# A nanobody against a bacterial helix-turn-helix protein

We begin on the surface of our target, a bacterial helix-turn-helix domain-containing protein. The patch our nanobody covers has an exposed strand, a set of hydrophobic helical side chains beside it, and loops carrying polar groups and a tyrosine. The binder's third complementarity-determining region, CDR3, pairs with the strand and reaches onto the helices, while CDR1, CDR2 and the framework meet the loops.

Here is the target: MFLNEQELYLTPIEFSILKLLMERQDQVVSSEEIFREVWGEKYYVNSNNTIMVHIRHLREKLQDTGGKYKYIQTVWGIGYKI

And here is the starting nanobody: EVQLVESGGGLVQAGGSLRLSCAASGFTFSKNNVYWYRQAPGKEREWVAAINKRGRPNYADSVKGRFTISRDNSKNTVYLQMNSLKPEDTAVYYCNVLRMVSDSKLIVYWGQGTQVTVSS

Numbering is sequential along each chain and follows no antibody scheme. Every structure and every effect on binding here is computed, not measured. Each candidate is built on, and compared with, the best design so far, which we call the template.

## Asn96Leu and Ser104Asp

Our first candidate changes two CDR3 residues. Asn96 packs against target Tyr71 and hydrogen-bonds to it, while Ser104 pairs its backbone with target Leu10.

Together, the mutations are predicted to impair binding. Asp104 keeps the backbone bond, but Leu96 only grazes the tyrosine. A leucine side chain cannot hydrogen-bond, which may explain the loss, although the aspartate could contribute.

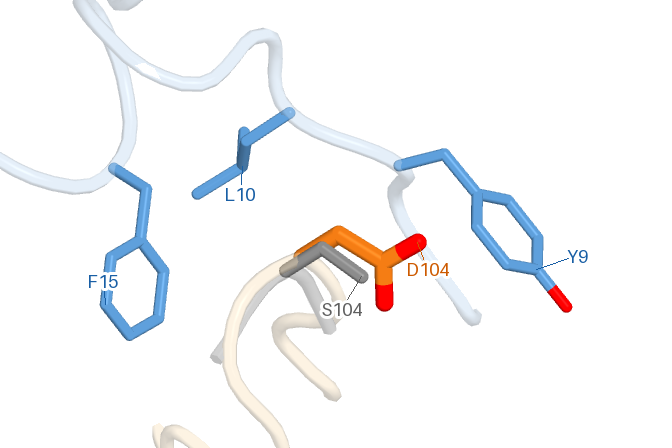
Ser104Asp near target Tyr9, Leu10 and Phe15, with the old side chain gray, the new one orange and target residues blue. Each close-up shows one of several predicted models, with close polar atoms joined by dashes; only those that persist from model to model count as bonds in the text.

## Arg56Tyr and Asn96Val

Now Asn96, the partner of target Tyr71, becomes valine. In CDR2, tyrosine replaces Arg56, which forms a salt bridge with target Asp26.

The modelled interaction gets weaker. Both new side chains still touch their partners, but the salt bridge and hydrogen bond are gone. Contact alone apparently fails to replace that polar chemistry.

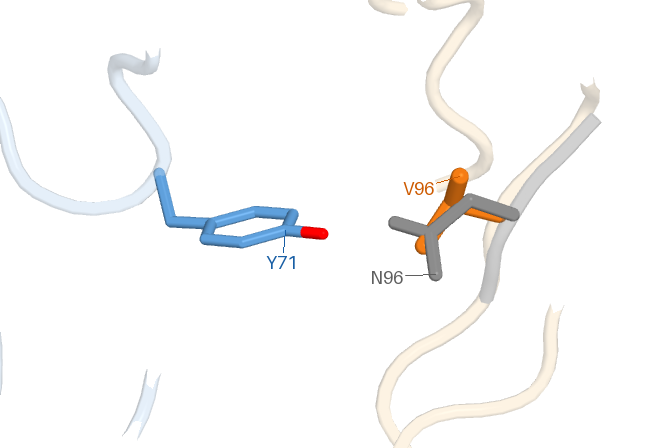
Asn96Val beside target Tyr71.

## Arg54Gln and Leu106Tyr

Arg54, in CDR2, merely brushes target Gln25 and Gln27. Leu106, in CDR3, makes a backbone hydrogen bond with target Leu8 and rests against target Leu8 and Leu18.

This candidate is a poorer predicted binder. Gln54 has no lasting contact. Tyr106 keeps the leucine's contacts and adds target Phe15, but binder Met100 loses target Lys19 and Met22. Perhaps the larger ring crowds its neighbor off the helix.

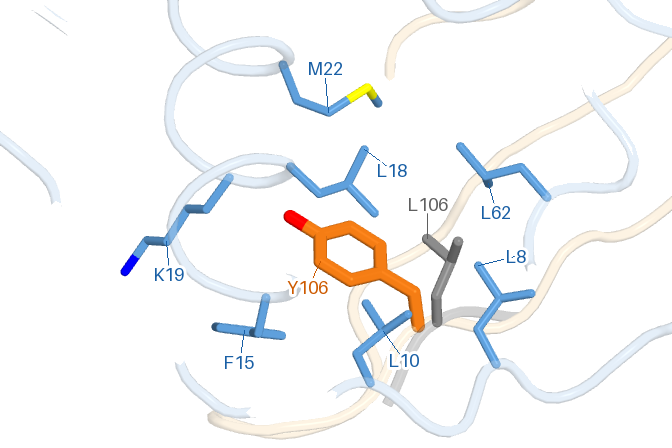
Leu106Tyr among target residues including Leu8, Phe15 and Leu18.

## Leu106Asn and Val108Lys

Both of these CDR3 side chains lie against target Leu8. Their backbones pair with the strand too, Leu106 with target Leu8 and Val108 with target Gln6.

Predicted binding falls sharply. The nanobody cannot be placed reliably, so we have no new contacts to inspect. A likely cause is the cost of bringing an amide and a charge onto a hydrophobic surface.

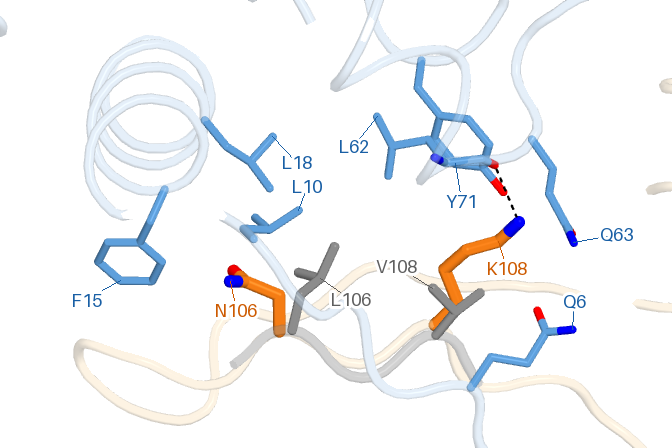
Leu106Asn and Val108Lys, with target residues including Gln6, Leu18 and Leu62.

## Met100Trp and Val108Thr

Staying in CDR3, we find Met100 lying across target Phe15, Lys19 and Met22, and Val108 against target Leu8.

The pair is predicted to impair binding. Trp100 reaches further, adding target Leu10 and Leu18, but binder Leu106 loses its own contact with that Leu18. Thr108 keeps its backbone bond and lets go of target Leu8. Crowding by the tryptophan, the threonine's polarity, or both may be responsible.

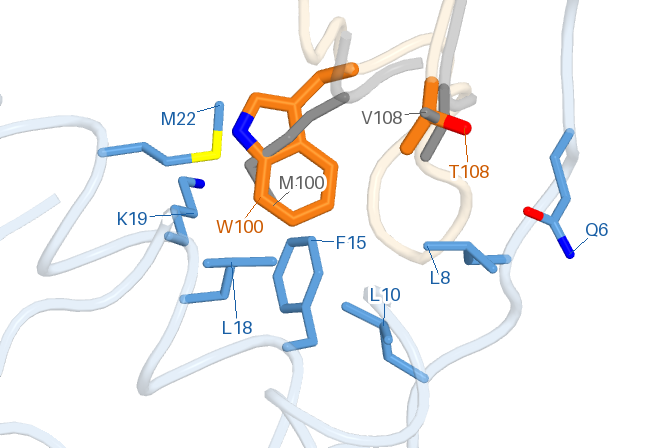
Met100Trp and Val108Thr, with target residues including Leu8, Phe15, Leu18 and Met22.

## Asn52Ser and Ser104Asn

Asn52, in CDR2, touches and hydrogen-bonds to target Asp26. Ser104, in CDR3, holds target Leu10 through its backbone.

Here we get a better predicted binder, and it becomes the template. Ser52 still touches the aspartate, though without the hydrogen bond, and Asn104 preserves the backbone pairing. Binder Tyr94 also picks up target Phe2. These contacts don't clearly explain the gain, and we cannot credit either mutation alone.

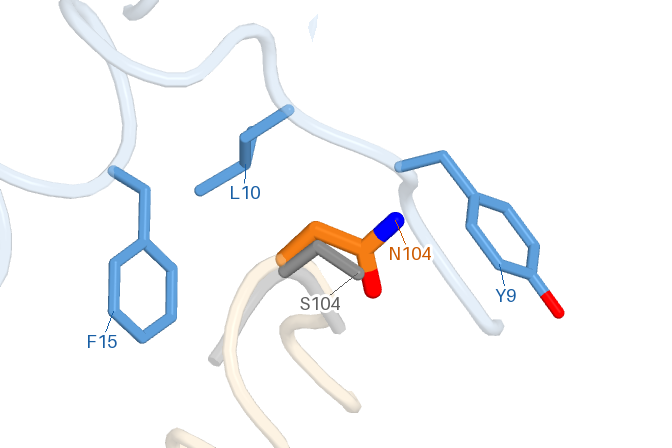
Ser104Asn near target Tyr9, Leu10 and Phe15.

## Ala50Val and Gly55Asp

Next come two small CDR2 residues, Ala50 and Gly55, neither in lasting contact with the target.

The modelled interaction gets stronger, so both mutations carry forward. The new residues make no lasting contact either, and binder Tyr94 leaves target Phe2. An effect on loop shape is possible, but the contacts give no direct explanation. In this template, Ser52 does hydrogen-bond to target Asp26.

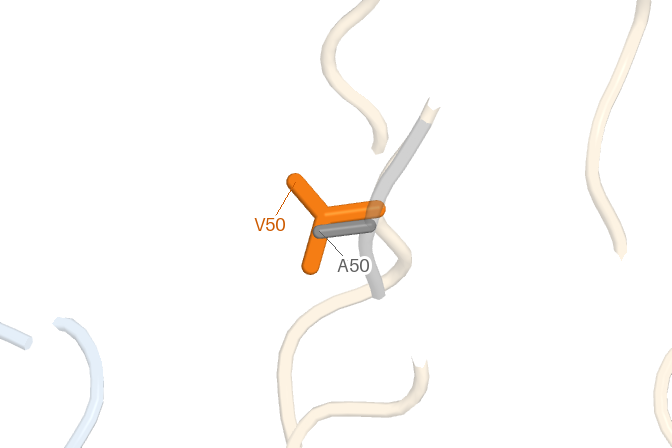
Ala50Val, with no target residue close enough to draw.

## Leu98Trp, Met100Glu, Leu106Met and Val108Thr

This candidate changes the hydrophobic face of CDR3. Leu98 touches target Leu62 and Tyr71, and Met100 covers target Phe15, Leu18, Lys19 and Met22. Leu106 meets target Leu8, Leu18 and Leu62, with Val108 also on that Leu8.

It is a far poorer predicted binder. Trp98 adds target Leu8 and Met22, and Glu100 forms a salt bridge with target Lys19 but covers less of the helix. The side chains of Met106 and Thr108 both leave target Leu8. The whole nanobody shifts, and its Asn33 loses hydrogen bonds to target Gln25 and Ile82. Repacking this face seems to disturb the fit well beyond it.

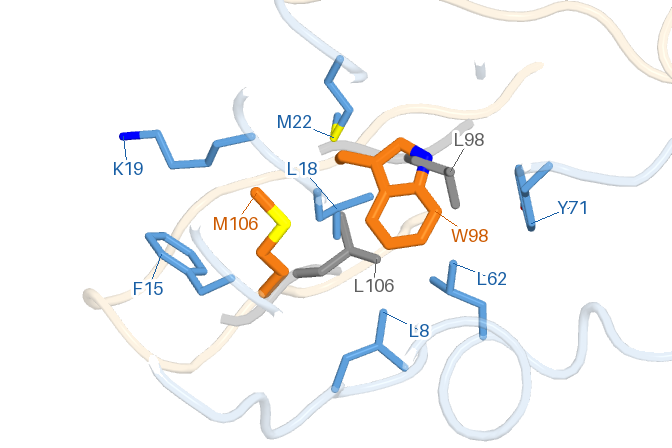
Leu106Met and Leu98Trp, with target residues including Leu8, Met22, Leu62 and Tyr71.

## Asn32Ile, Asn33Trp, Leu98Ile and Ser102Glu

In CDR1, Asn32 and Asn33 both hydrogen-bond to target Gln25, and Asn33 also bonds to the backbone of target Ile82. In CDR3, Leu98 spans target Leu62 and Tyr71, while Ser102 skims target Phe15.

These mutations are predicted to impair binding severely. Ile32 and Glu102 find no lasting partner, and Trp33 lies against target Met22, Gln25 and Ile82 without hydrogen bonds. Ile98 no longer reaches target Leu62. Lost polar bonds and looser packing could both contribute.

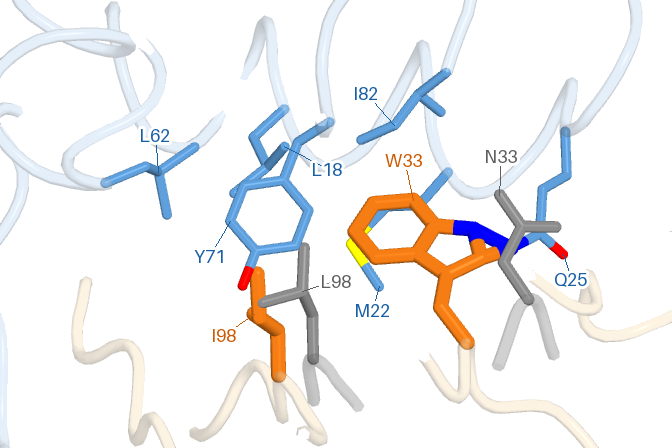
Asn33Trp and Leu98Ile, with target residues including Gln25, Leu62, Tyr71 and Ile82.

## Ser52Asn, Arg56His, Asp103Trp and Val108Tyr

Ser52 and Arg56 hold target Asp26, by a hydrogen bond and a salt bridge respectively. Over in CDR3, Asp103 touches target Phe15 and Val108 sits against target Leu8.

The modelled interaction gets much weaker, and no dependable arrangement of the complex emerges. Histidine is shorter than arginine and mostly neutral, and tyrosine may be too large for the valine's place, but these explanations remain guesses.

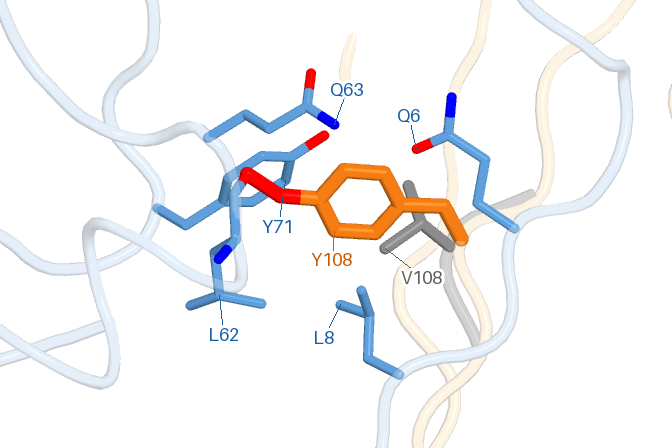
Val108Tyr, with target residues including Gln6, Leu8 and Leu62.

## Asn32Leu and Leu98Val

We return to Asn32, with its hydrogen bond to target Gln25, and Leu98, which rests on target Leu62 and Tyr71.

The result is a much poorer predicted binder. Leu32 loses hold of the target, and Val98 keeps only the tyrosine. Binder Tyr37 and Val108 lose packing as well. As with isoleucine, a side chain that branches close to the backbone seems unable to reach target Leu62, though the missing CDR1 bond may matter just as much.

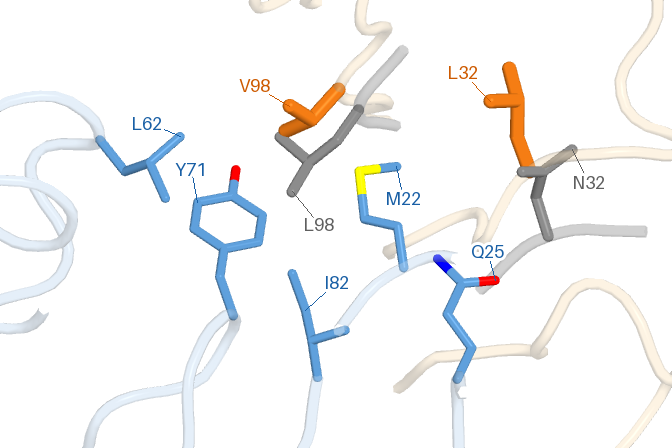
Leu98Val and Asn32Leu, with target residues including Gln25, Leu62 and Tyr71.

## Tyr35Asn and Tyr59Arg

Consider two binder tyrosines. Tyr35, in CDR1, leans against target Tyr71, whereas Tyr59, in CDR2, has no regular partner on the target.

Replacing them is predicted to impair binding. Neither new residue engages the target, and binder Asn33 and Ser52 lose their hydrogen bonds to it. The ring at position 35 may help seat the surrounding loops.

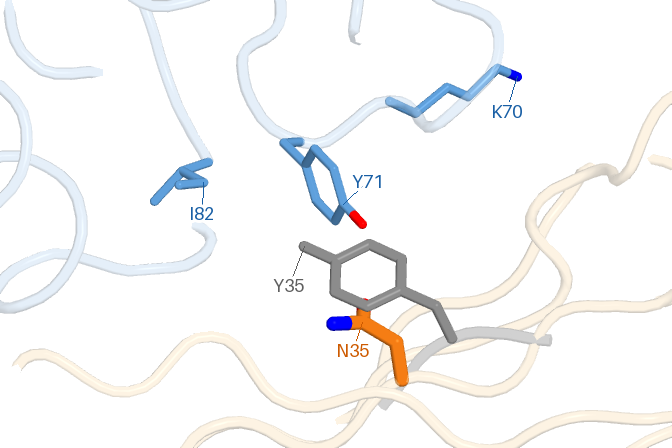
Tyr35Asn near target Lys70, Tyr71 and Ile82.

## Ser52Arg and Tyr109Thr

Ser52 hydrogen-bonds to target Asp26, and Tyr109, at the end of CDR3, lies against target Glu5.

With these mutations, the modelled interaction weakens. Target Glu5 actually gains a hydrogen bond from binder Thr109 and a salt bridge from binder Arg99. Arg52, however, loses the bond to the aspartate and brings its positive charge near target Lys81. That repulsion plausibly helps outweigh the gains.

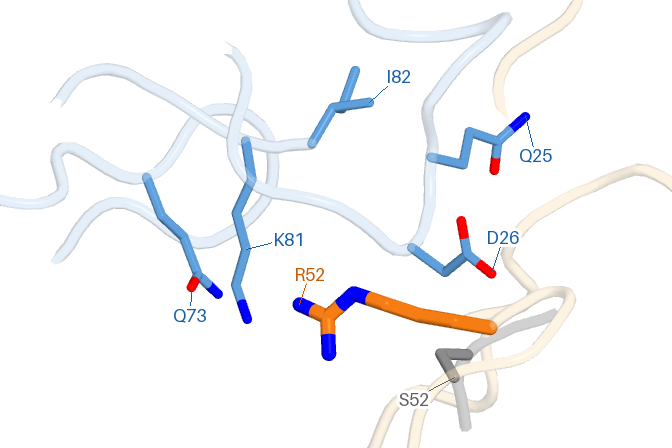
Ser52Arg, with target residues including Asp26 and Lys81.

## Lys31Glu, Met100Leu, Val101Gly and Asp103Arg

Lys31, in CDR1, just grazes target Gln25. In CDR3, Met100 covers target Phe15, Leu18, Lys19 and Met22, Val101 has no lasting contact, and Asp103 touches target Phe15.

This combination is predicted to improve binding and becomes the template. Leu100 keeps all the methionine's partners, Glu31 and Gly101 only brush the target, and Arg103 has no settled contact. Nearby, Asn104 gains target Phe15 and Leu106 gains target Leu10. The loop may be settling more snugly, but we can't say which mutation is responsible.

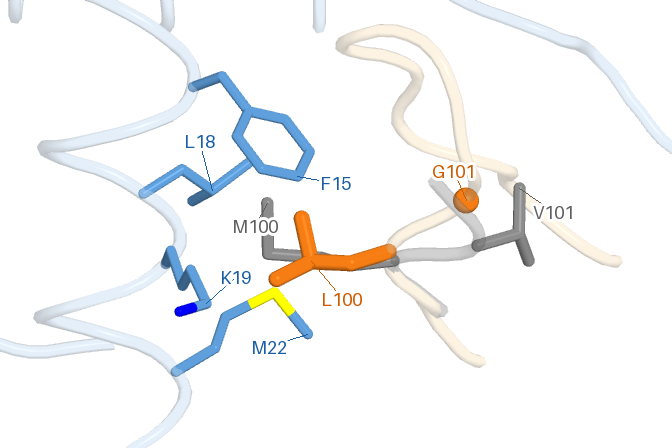
Met100Leu and Val101Gly beside target Phe15, Leu18, Lys19 and Met22.

## Asn33His, Lys53Ser, Leu98Phe and Asn104Asp

Asn33 bonds to target Gln25 and Ile82, and Lys53, in CDR2, touches the same glutamine. Leu98 bridges target Leu62 and Tyr71, while Asn104 pairs with target Leu10 and touches target Phe15.

Predicted binding is far weaker. Ser53 gains a hydrogen bond to target Gln25 as His33 loses one. Phe98 trades target Leu62 for Met22 and Ile82, Asp104 leaves target Phe15, and binder Arg56 loses its salt bridge. The bulkier ring may unsettle the fit, though the losses are too scattered to assign.

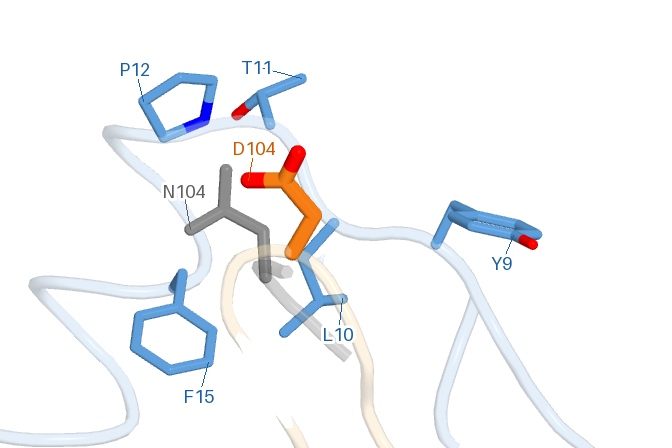
Asn104Asp, with target residues including Leu10 and Phe15.

## Asn96Ile and Leu98Ala

These CDR3 residues both touch target Tyr71. Asn96 also hydrogen-bonds to it, and Leu98 extends to target Leu62.

This candidate is a far poorer predicted binder. Ile96 scarcely meets the tyrosine, and Ala98 only skims target Met22. The pair probably leaves a gap in the packing as well as removing a polar anchor.

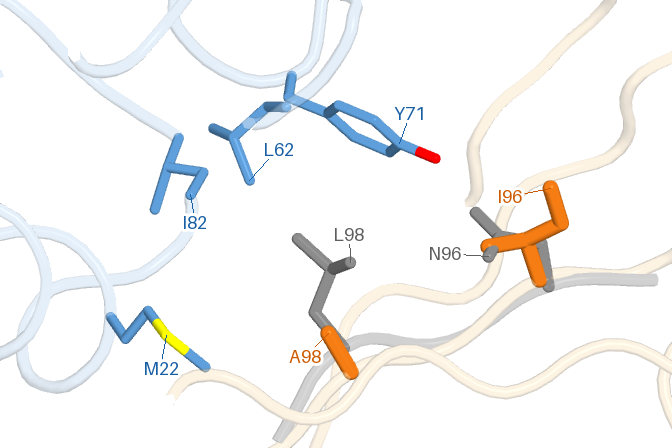
Leu98Ala and Asn96Ile, with target Met22, Leu62, Tyr71 and Ile82.

## The mutations carried forward

Our best design combines Asn52Ser and Ser104Asn, then Ala50Val and Gly55Asp, and finally Lys31Glu, Met100Leu, Val101Gly and Asp103Arg. It is a far better predicted binder than the start, and its interface is modelled with confidence.

Here is its sequence: EVQLVESGGGLVQAGGSLRLSCAASGFTFSENNVYWYRQAPGKEREWVAVISKRDRPNYADSVKGRFTISRDNSKNTVYLQMNSLKPEDTAVYYCNVLRLGSRNKLIVYWGQGTQVTVSS

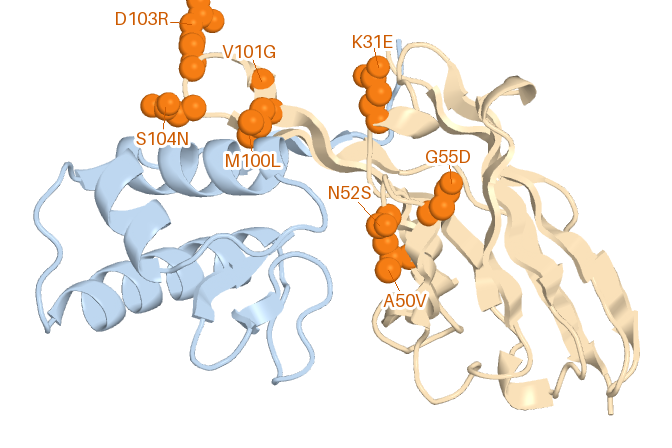
The final complex, with the target pale blue, the binder pale orange and side chains that differ from the start as orange spheres.

## What this target wants

First, the predictions favor a CDR3 that extends the target's sheet. Binder positions 104, 106, 108 and 110 pair through their backbones with target Leu10, Leu8, Gln6 and Asn4.

Second, they favor moderately sized aliphatic side chains over the adjoining hydrophobic patch: leucine at binder positions 98 and 106, leucine or methionine at 100, and valine at 108. Every candidate that replaces Leu98 loses heavily in predicted binding, although each carries other mutations too.

Third, they favor well-matched partners for the target's loops. Binder Tyr35, Tyr37 and Asn96 gather around target Tyr71, the asparagines at 32 and 33 bond to target Gln25, and Ser52 and Arg56 hold target Asp26.

They disfavor candidates that put large rings or polar groups on the hydrophobic face, remove the hydrogen bonds at 32 or 96, carry aspartate at 104, or bring positive charge near target Lys81. Because the mutations come in groups, these preferences are inferences. The predicted gains come with conservative swaps at the interface and freer changes around its edge.